Interviewer: How does a small protein grip a surface where oily side chains lie among charges and exposed backbone? That is the problem posed by this site on a CesT family type III secretion system chaperone from Pseudomonadota, and our candidate is a 67-residue minibinder.

The target sequence is: MSEPFAALIAEMARFVGLEPAVSLGSPVEFKVDGVALTLAYDDRSTGDDLLIHASLGTVPEAKEVEVYRVLLEANLFWSATADATIGVNSDTREAILAYRLPLAGMDGEMLAKICAHFLEVAGGWREFLTKVAETGDEPVTPPQFDAGMIRA

The starting binder is: QKILSFLEVAEDEAIGVIYLVLFLLRIAKSHNSEKAKEKAREVAEEFSKTADEYYKEILKKIFERFQ

Predicted structure:
């Protein structure tokens, strides 16, 4: 685990009013409003990366194909994922929003802002999956995001 | 229409601040953190010195939601 990763996470935690962990390993989890945001160090490339991810919930089996079409469209040119990606674990049908960015040059305030926006995008997709699970035979429709999140 | 990227929002003074305040208030509630609550107020107050009334009204509603 990288010293710059640990320092960055501690900086963000202090910025947002959480107590810095005494011993930070990768991954680190922050639960916010019922969502577990996971931050991980990824050294599989030559540019050390930060990986942010969160579970969006489970794709309902009954509407599986229609939901996958919506998720694929959201990923197309990152149109509804804000440069993140949505993947699905085919064994569990768990959907996950994931974003990878360079660790270099990042500070705690900037990371807090990124996590804040990430949480809102994840929240929209979590609400979508919950609504699909609750609405039985109704057509699957994509989530609506706040106007401030949409490029004109 | 494409939603804005994480970096675009983080660099946008108004939208970035709105999301940051909301995040801080969610943290304050989830973790019982008075420090996060104070930080949310500090960020909102500093932004309000120069913010359009539209964004000030959004912030007011956000703080009312978390009272």
């Amino acid at each position: 685990m990288s010293e710059p990763f640990a320092a960055l996470i501690a900086e963000m935690a202090r910025f947002v009013g959480l107590e810095p962990a005494v011993s930070l390993g990768s991954p680190v989890e922050f639960k916010v409003d019922g969502v577990a945001l996971t931050l991980a160090y990824d050294d599989r490339s030559t540019g050390d990366d930060l990986l942010i991810h969160a579970s969006l919930g489970t794709v309902p089996e009954a509407k599986e194909v229609e939901v996958y079409r919506v998720l694929l469209e959201a990923n197309l040119f990152w149109s509804a994922t804000a440069d993140a990606t949505i993947g699905v674990n085919s064994d569990t049908r768990e959907a996950i929003l994931a974003y990878r960015l360079p660790l270099a040059g990042m500070d705690g305030e900037m990371l807090a802002k990124i996590c804040a926006h990430f949480l809102e995008v994840a929240g929209g997709w979590r609400e979508f999956l919950t609504k699909v699970a609750e609405t039985g035979d109704e057509p699957v429709t994509p989530p609506q995001f706040d106007a401030g999140m949409i490029r004109a | 229409q494409k939603i804005l990227s994480f970096l675009e929002v983080a660099e946008d003074e108004a939208i970035g601040v709105i999301y940051l305040v909301l995040f801080l208030l969610r943290i304050a509630k989830s973790h019982n953190s008075e420090k996060a609550k104070e930080k949310a107020r500090e960020v909102a107050e500093e932004f309000s010195k120069t913010a359009d009334e539209y964004y000030k009204e959004i912030l007011k509603k956000i703080f009312e939601r978390f009272q």

Designer: The structures, and every verdict on whether binding rises, falls or holds, are computed rather than measured. Each step is compared with the best design so far, and mutations always refer to the binder.

Interviewer: I27, in the binder's second helix, rests against target V16, L18 and V32. Does I27→Q leave binding unchanged?

Designer: No, predicted binding drops sharply. Glutamine keeps only L18, probably because a polar amide suits this oily patch poorly.

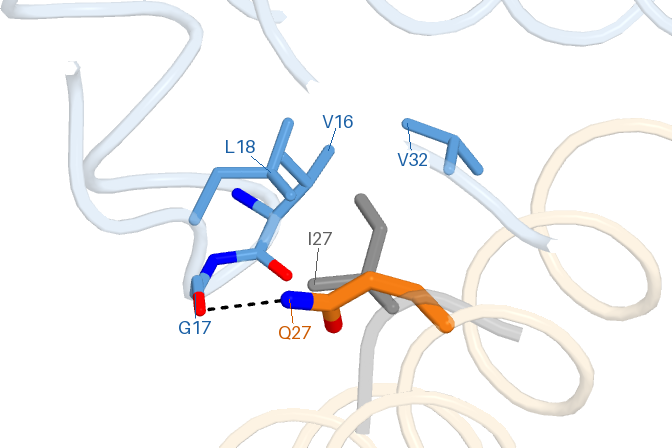
I27→Q near target V16, L18 and V32, with the old side chain gray, the new one orange and target residues blue. Here and below, any dashes link polar atoms that lie close in one sampled model; only those that persist from model to model count as bonds in the text.

Interviewer: In the first helix, F6 nestles among target A82, A84, Y99, I114, H117 and F118, while E11 grazes M110. Is F6→W/E11→R a gain, a loss or neutral?

Designer: A predicted loss. Tryptophan hydrogen-bonds to Y99 but gives up A82, A84, H117 and F118, and arginine finds no steady partner. The larger ring may fit badly, though either mutation could be responsible.

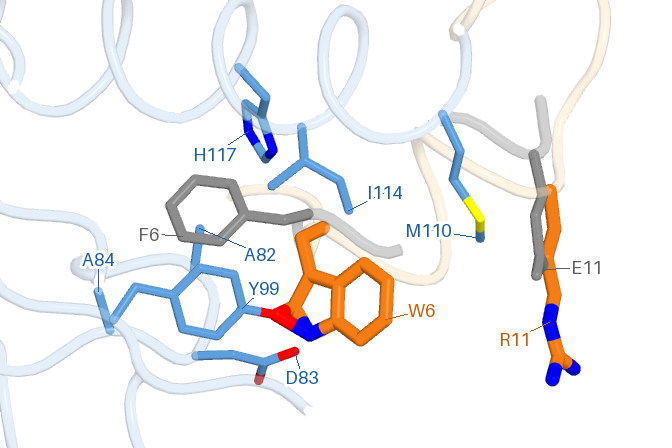
F6→W/E11→R near target Y99, M110, I114 and H117.

Interviewer: E8 forms a salt bridge with target R151, and L20 lies against F15, A112 and K113. Does E8→R/L20→G weaken binding?

Designer: Yes, greatly, in the prediction. The bridge disappears and glycine only brushes K113. Both losses could matter, and glycine also tends to destabilize helices.

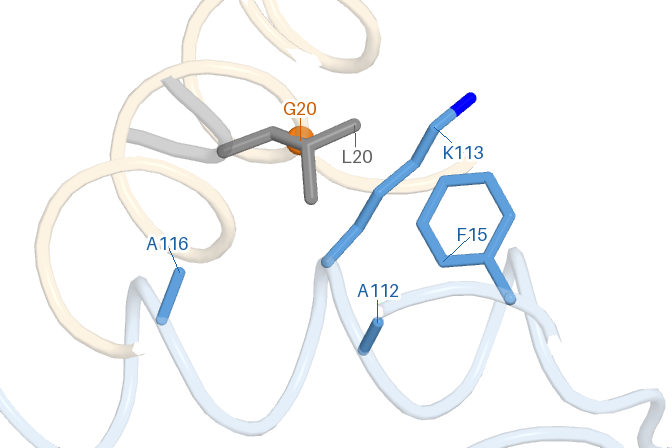
L20→G near target F15, A112 and K113.

Interviewer: L7 lightly touches target Y99, M110 and I114, and L22 skims E120. Would L7→I/L22→F be a downgrade?

Designer: No, the prediction is essentially a lateral move, so neither is kept. Isoleucine settles against M110 and I114, and phenylalanine against E120 and I150. Lost backbone hydrogen bonds near the binder's N-terminus may offset that.

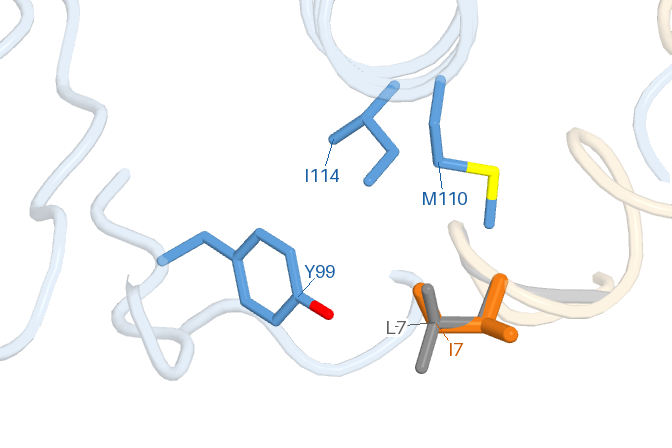
L7→I near target Y99, M110 and I114.

Interviewer: R26 makes salt bridges with target D33 and E120. True or false: R26→K would outperform the best design so far.

Designer: True, as modelled, and it carries forward. Lysine keeps both bridges, and binder L22 now leans on E120. Such similar contacts don't clearly explain the gain.

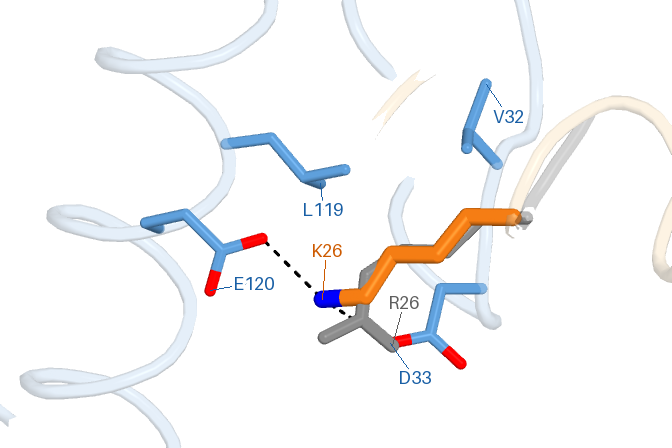
R26→K near target D33 and E120.

Interviewer: Back to L20, beside target F15, A112 and K113. How does L20→S affect recognition?

Designer: Predicted recognition suffers. Serine retains only K113. This mutation comes alone, which suggests that leucine's nonpolar bulk is useful here.

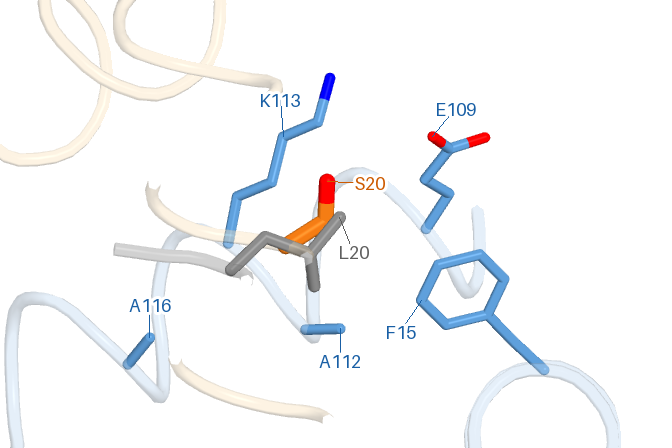
L20→S near target F15, A112 and K113.

Interviewer: A10 has glancing contact with target M110, K113 and I114, as does A36, in the third helix, with V16 and G17. Does A10→Y/A36→L leave binding unchanged?

Designer: No, computed binding falls steeply. Tyrosine presses on M110 and I114, and leucine on G17, while binder Y19, L20 and F23 each lose a contact. Added bulk at either position may push the binder out of place.

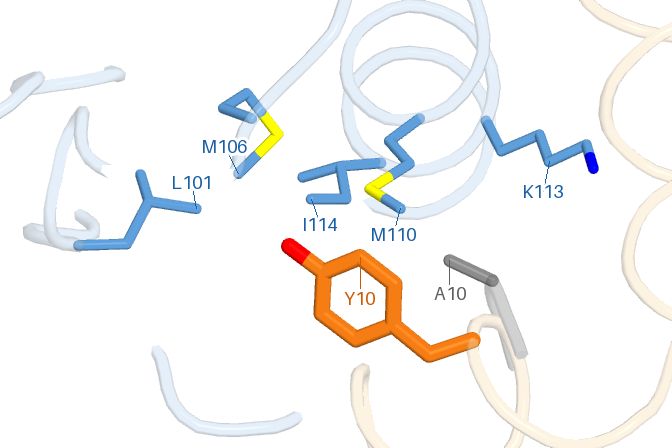
A10→Y near target M110, K113 and I114.

Interviewer: V9 sits against target H117, and I18 has no steady target contact. How would you label V9→Y/I18→G?

Designer: As a predicted loss. Tyrosine still meets only H117, and glycine just grazes I150. The ring seems to add little, and glycine may loosen the second helix.

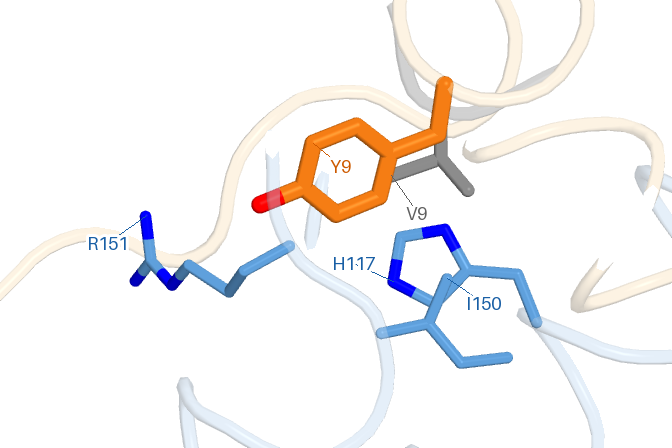
V9→Y near target H117, I150 and R151.

Interviewer: I15 only brushes target G148. Does I15→D weaken binding?

Designer: No, predicted binding looks unaffected, and isoleucine stays. Aspartate makes the same faint contact, so this position is probably exposed enough to tolerate a charge.

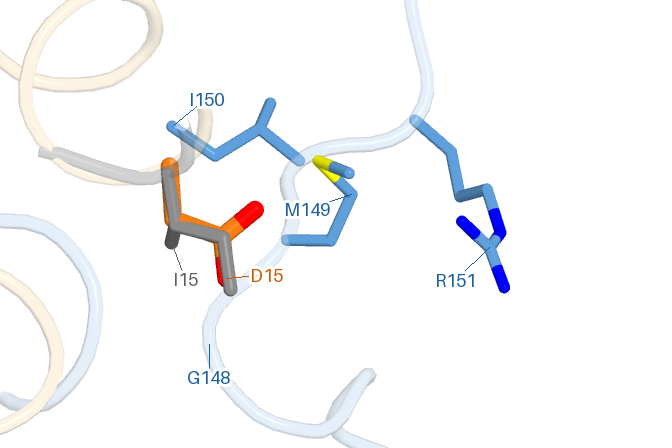
I15→D near target G148, M149 and I150.

Interviewer: Y19 lies against target H117, E120 and M149. H31 touches L18 and hydrogen-bonds to the backbone of target K31. Should Y19→S/H31→E count as a downgrade?

Designer: Yes, the prediction is a large one. Serine scarcely reaches A116 and E120, and glutamate keeps L18 but loses the hydrogen bond. Either loss could be costly.

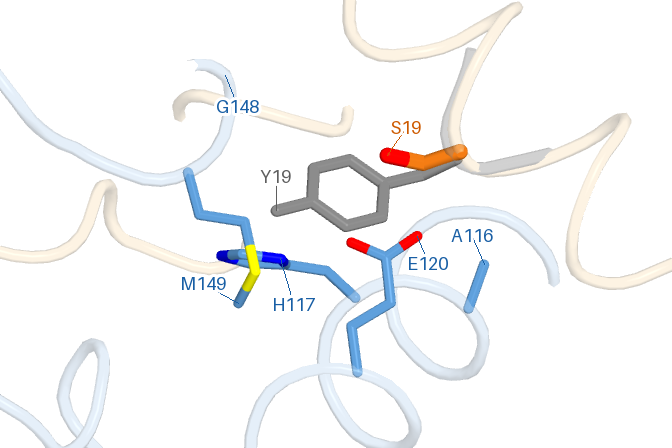
Y19→S near target H117, E120 and M149.

Interviewer: I3, in the N-terminal loop, touches target A80, T81, A82, V121 and F145, with a backbone hydrogen bond to S79. I15 still skims G148. True or false: I3→L/I15→L would come out ahead.

Designer: True, by prediction, and both carry forward. L3 keeps A80, F145 and the S79 bond, while L15 brushes I150. Their own contacts don't explain the gain, but binder Y19 adds a hydrogen bond to the M149 backbone, which may help.

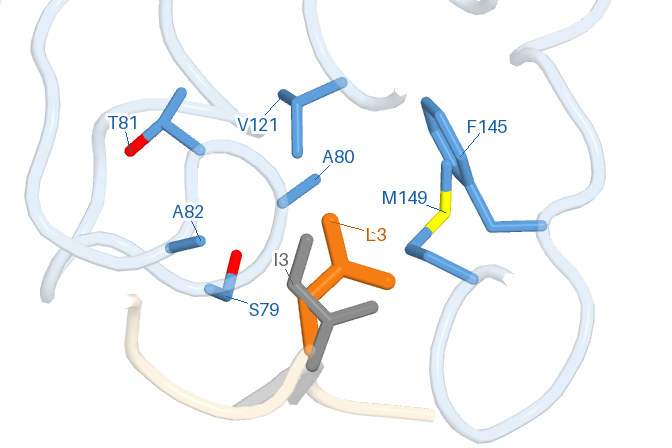
I3→L near target S79, A80 and F145.

Interviewer: K26 pairs with target D33 and E120. What does K26→R do to recognition?

Designer: Modelled recognition looks essentially the same, so lysine stays. Arginine keeps both bridges and adds V32, while binder Y19 loses its bond to M149. Lysine's earlier advantage may depend on the surrounding sequence, and either positive residue appears to serve.

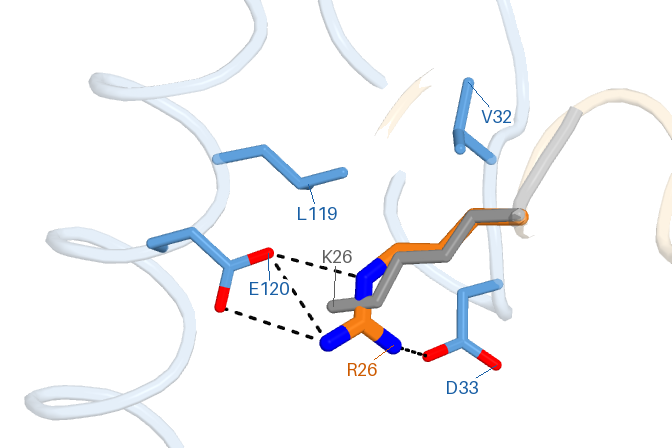
K26→R near target V32, D33 and E120.

Interviewer: L24 rests on target V16, and A36 grazes V16 and G17. Does L24→M/A36→L leave binding unchanged?

Designer: No, expected binding falls a long way. Methionine has no steady contact, L36 now meets V16, and binder H31 loses L18. Both variants carrying A36→L fare badly, hinting at crowding, but it never appears alone.

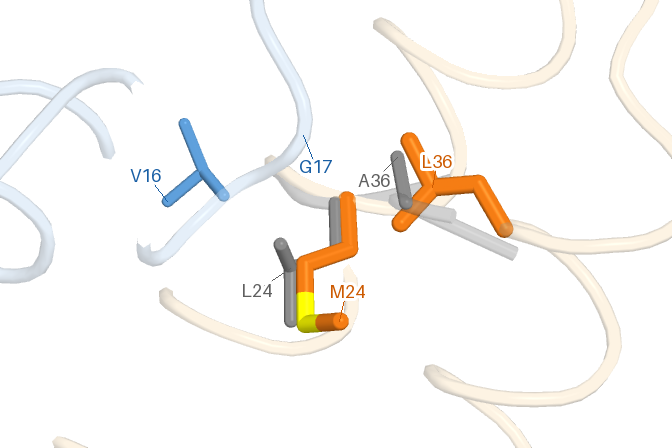
L24→M/A36→L near target V16 and G17.

Interviewer: A10 skims target M110, K113 and I114. Y19 now spans A116, H117, E120, G148 and M149, hydrogen-bonding to the backbone of the latter two. Gain, loss or neutral for A10→W/Y19→Q?

Designer: A computed loss. Tryptophan lies against M110 and I114, while glutamine holds only H117, with a hydrogen bond. Losing the ring that links the target's helix to its tail plausibly hurts, though tryptophan's bulk may too.

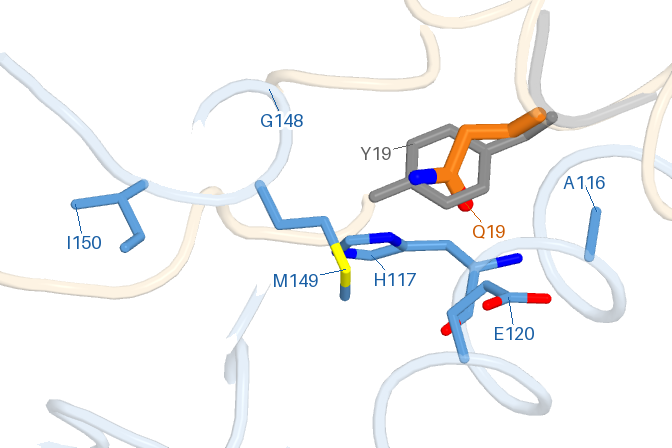
Y19→Q near target H117, E120, G148 and M149.

Interviewer: F6 contacts target A82, A84, Y99, I114, H117, F118 and V121, and K39 touches F15. Does F6→P/K39→R weaken binding?

Designer: No, it is predicted to strengthen it, and both are kept. Proline retains A82, Y99, I114, H117 and F118, and the backbone of binder L7 gains a hydrogen bond to Y99. Arginine adds one to the F15 backbone. Proline often suits the start of a helix, but the credit cannot be divided.

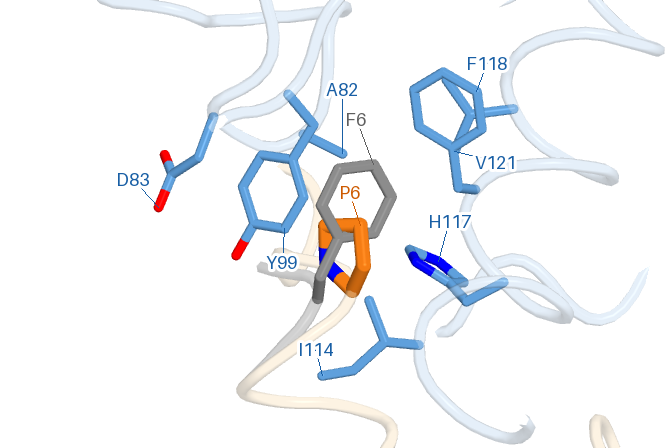
F6→P near target A82, Y99, I114, H117 and F118.

Interviewer: V9 touches target H117, and A10 now sits against K113 and I114. Is V9→A/A10→V a downgrade?

Designer: Yes, a severe one in the prediction. Both keep their partners, but binder P6 loses F118 and L7 loses its Y99 bond. A smaller residue at 9 or a branched one at 10 may shift the helix.

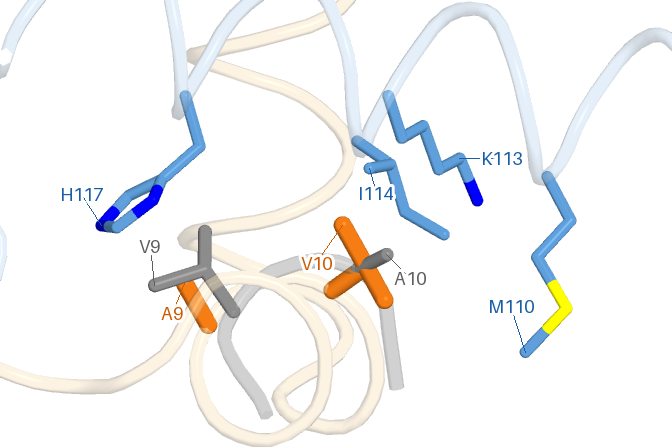
V9→A/A10→V near target K113, I114 and H117.

Interviewer: L3 contacts target A80, A82, F145 and M149, and L20 meets F15, A112 and K113. True or false: L3→I/L20→Q would outperform the best design so far.

Designer: False, it is predicted to underperform badly. Isoleucine loses M149, and glutamine gives up A112 while hydrogen-bonding to the E109 backbone. Given the serine result, I suspect the polar residue at 20, though I3 may contribute.

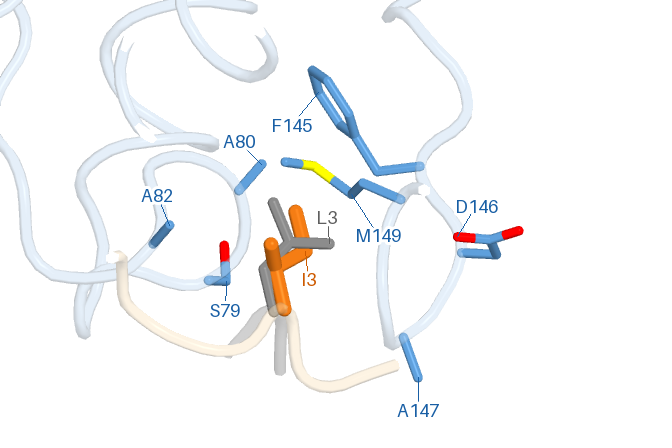
L3→I near target A80, A82, F145 and M149.

Interviewer: Which design is best overall?

Designer: The one carrying I3→L/F6→P/I15→L/R26→K/K39→R. It is predicted to bind far better than the start, with a confidently modelled interface.

Its sequence is: QKLLSPLEVAEDEALGVIYLVLFLLKIAKSHNSEKAKERAREVAEEFSKTADEYYKEILKKIFERFQ

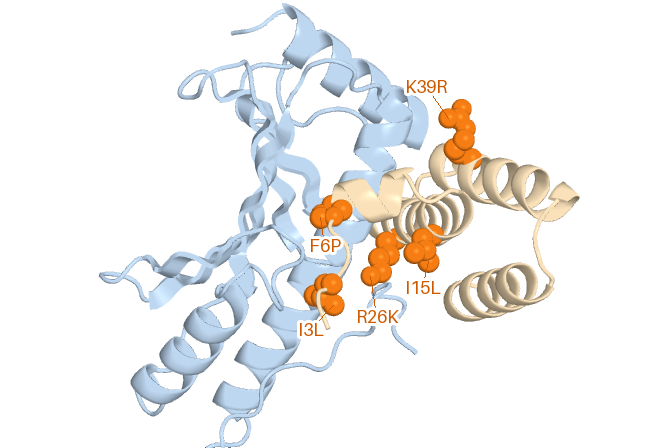
The final complex, with the target pale blue, the binder pale orange and side chains that differ from the start as orange spheres.

Interviewer: What does this target want from a binder?

Designer: The predictions favor a nonpolar face on the second helix, with L20 against target F15 and A112, and I27 against V16, L18 and V32. Polar replacements at each fare worse even alone. F23, never varied, and L24 complete that face. Position 26 suits lysine or arginine, between target D33 and E120.

Evidence from paired mutations is less certain. It favors tyrosine at 19, reaching the target's tail, and histidine at 31 and arginine at 39 for hydrogen bonds to target backbone. It also favors leucine at 3, proline at 6 beside target Y99 and F118, and valine at 9. Position 15 looks tolerant.

The predictions argue against glycine in the second helix, tryptophan at 6 and anything larger than alanine at 10 or 36, although none of those changes appears alone.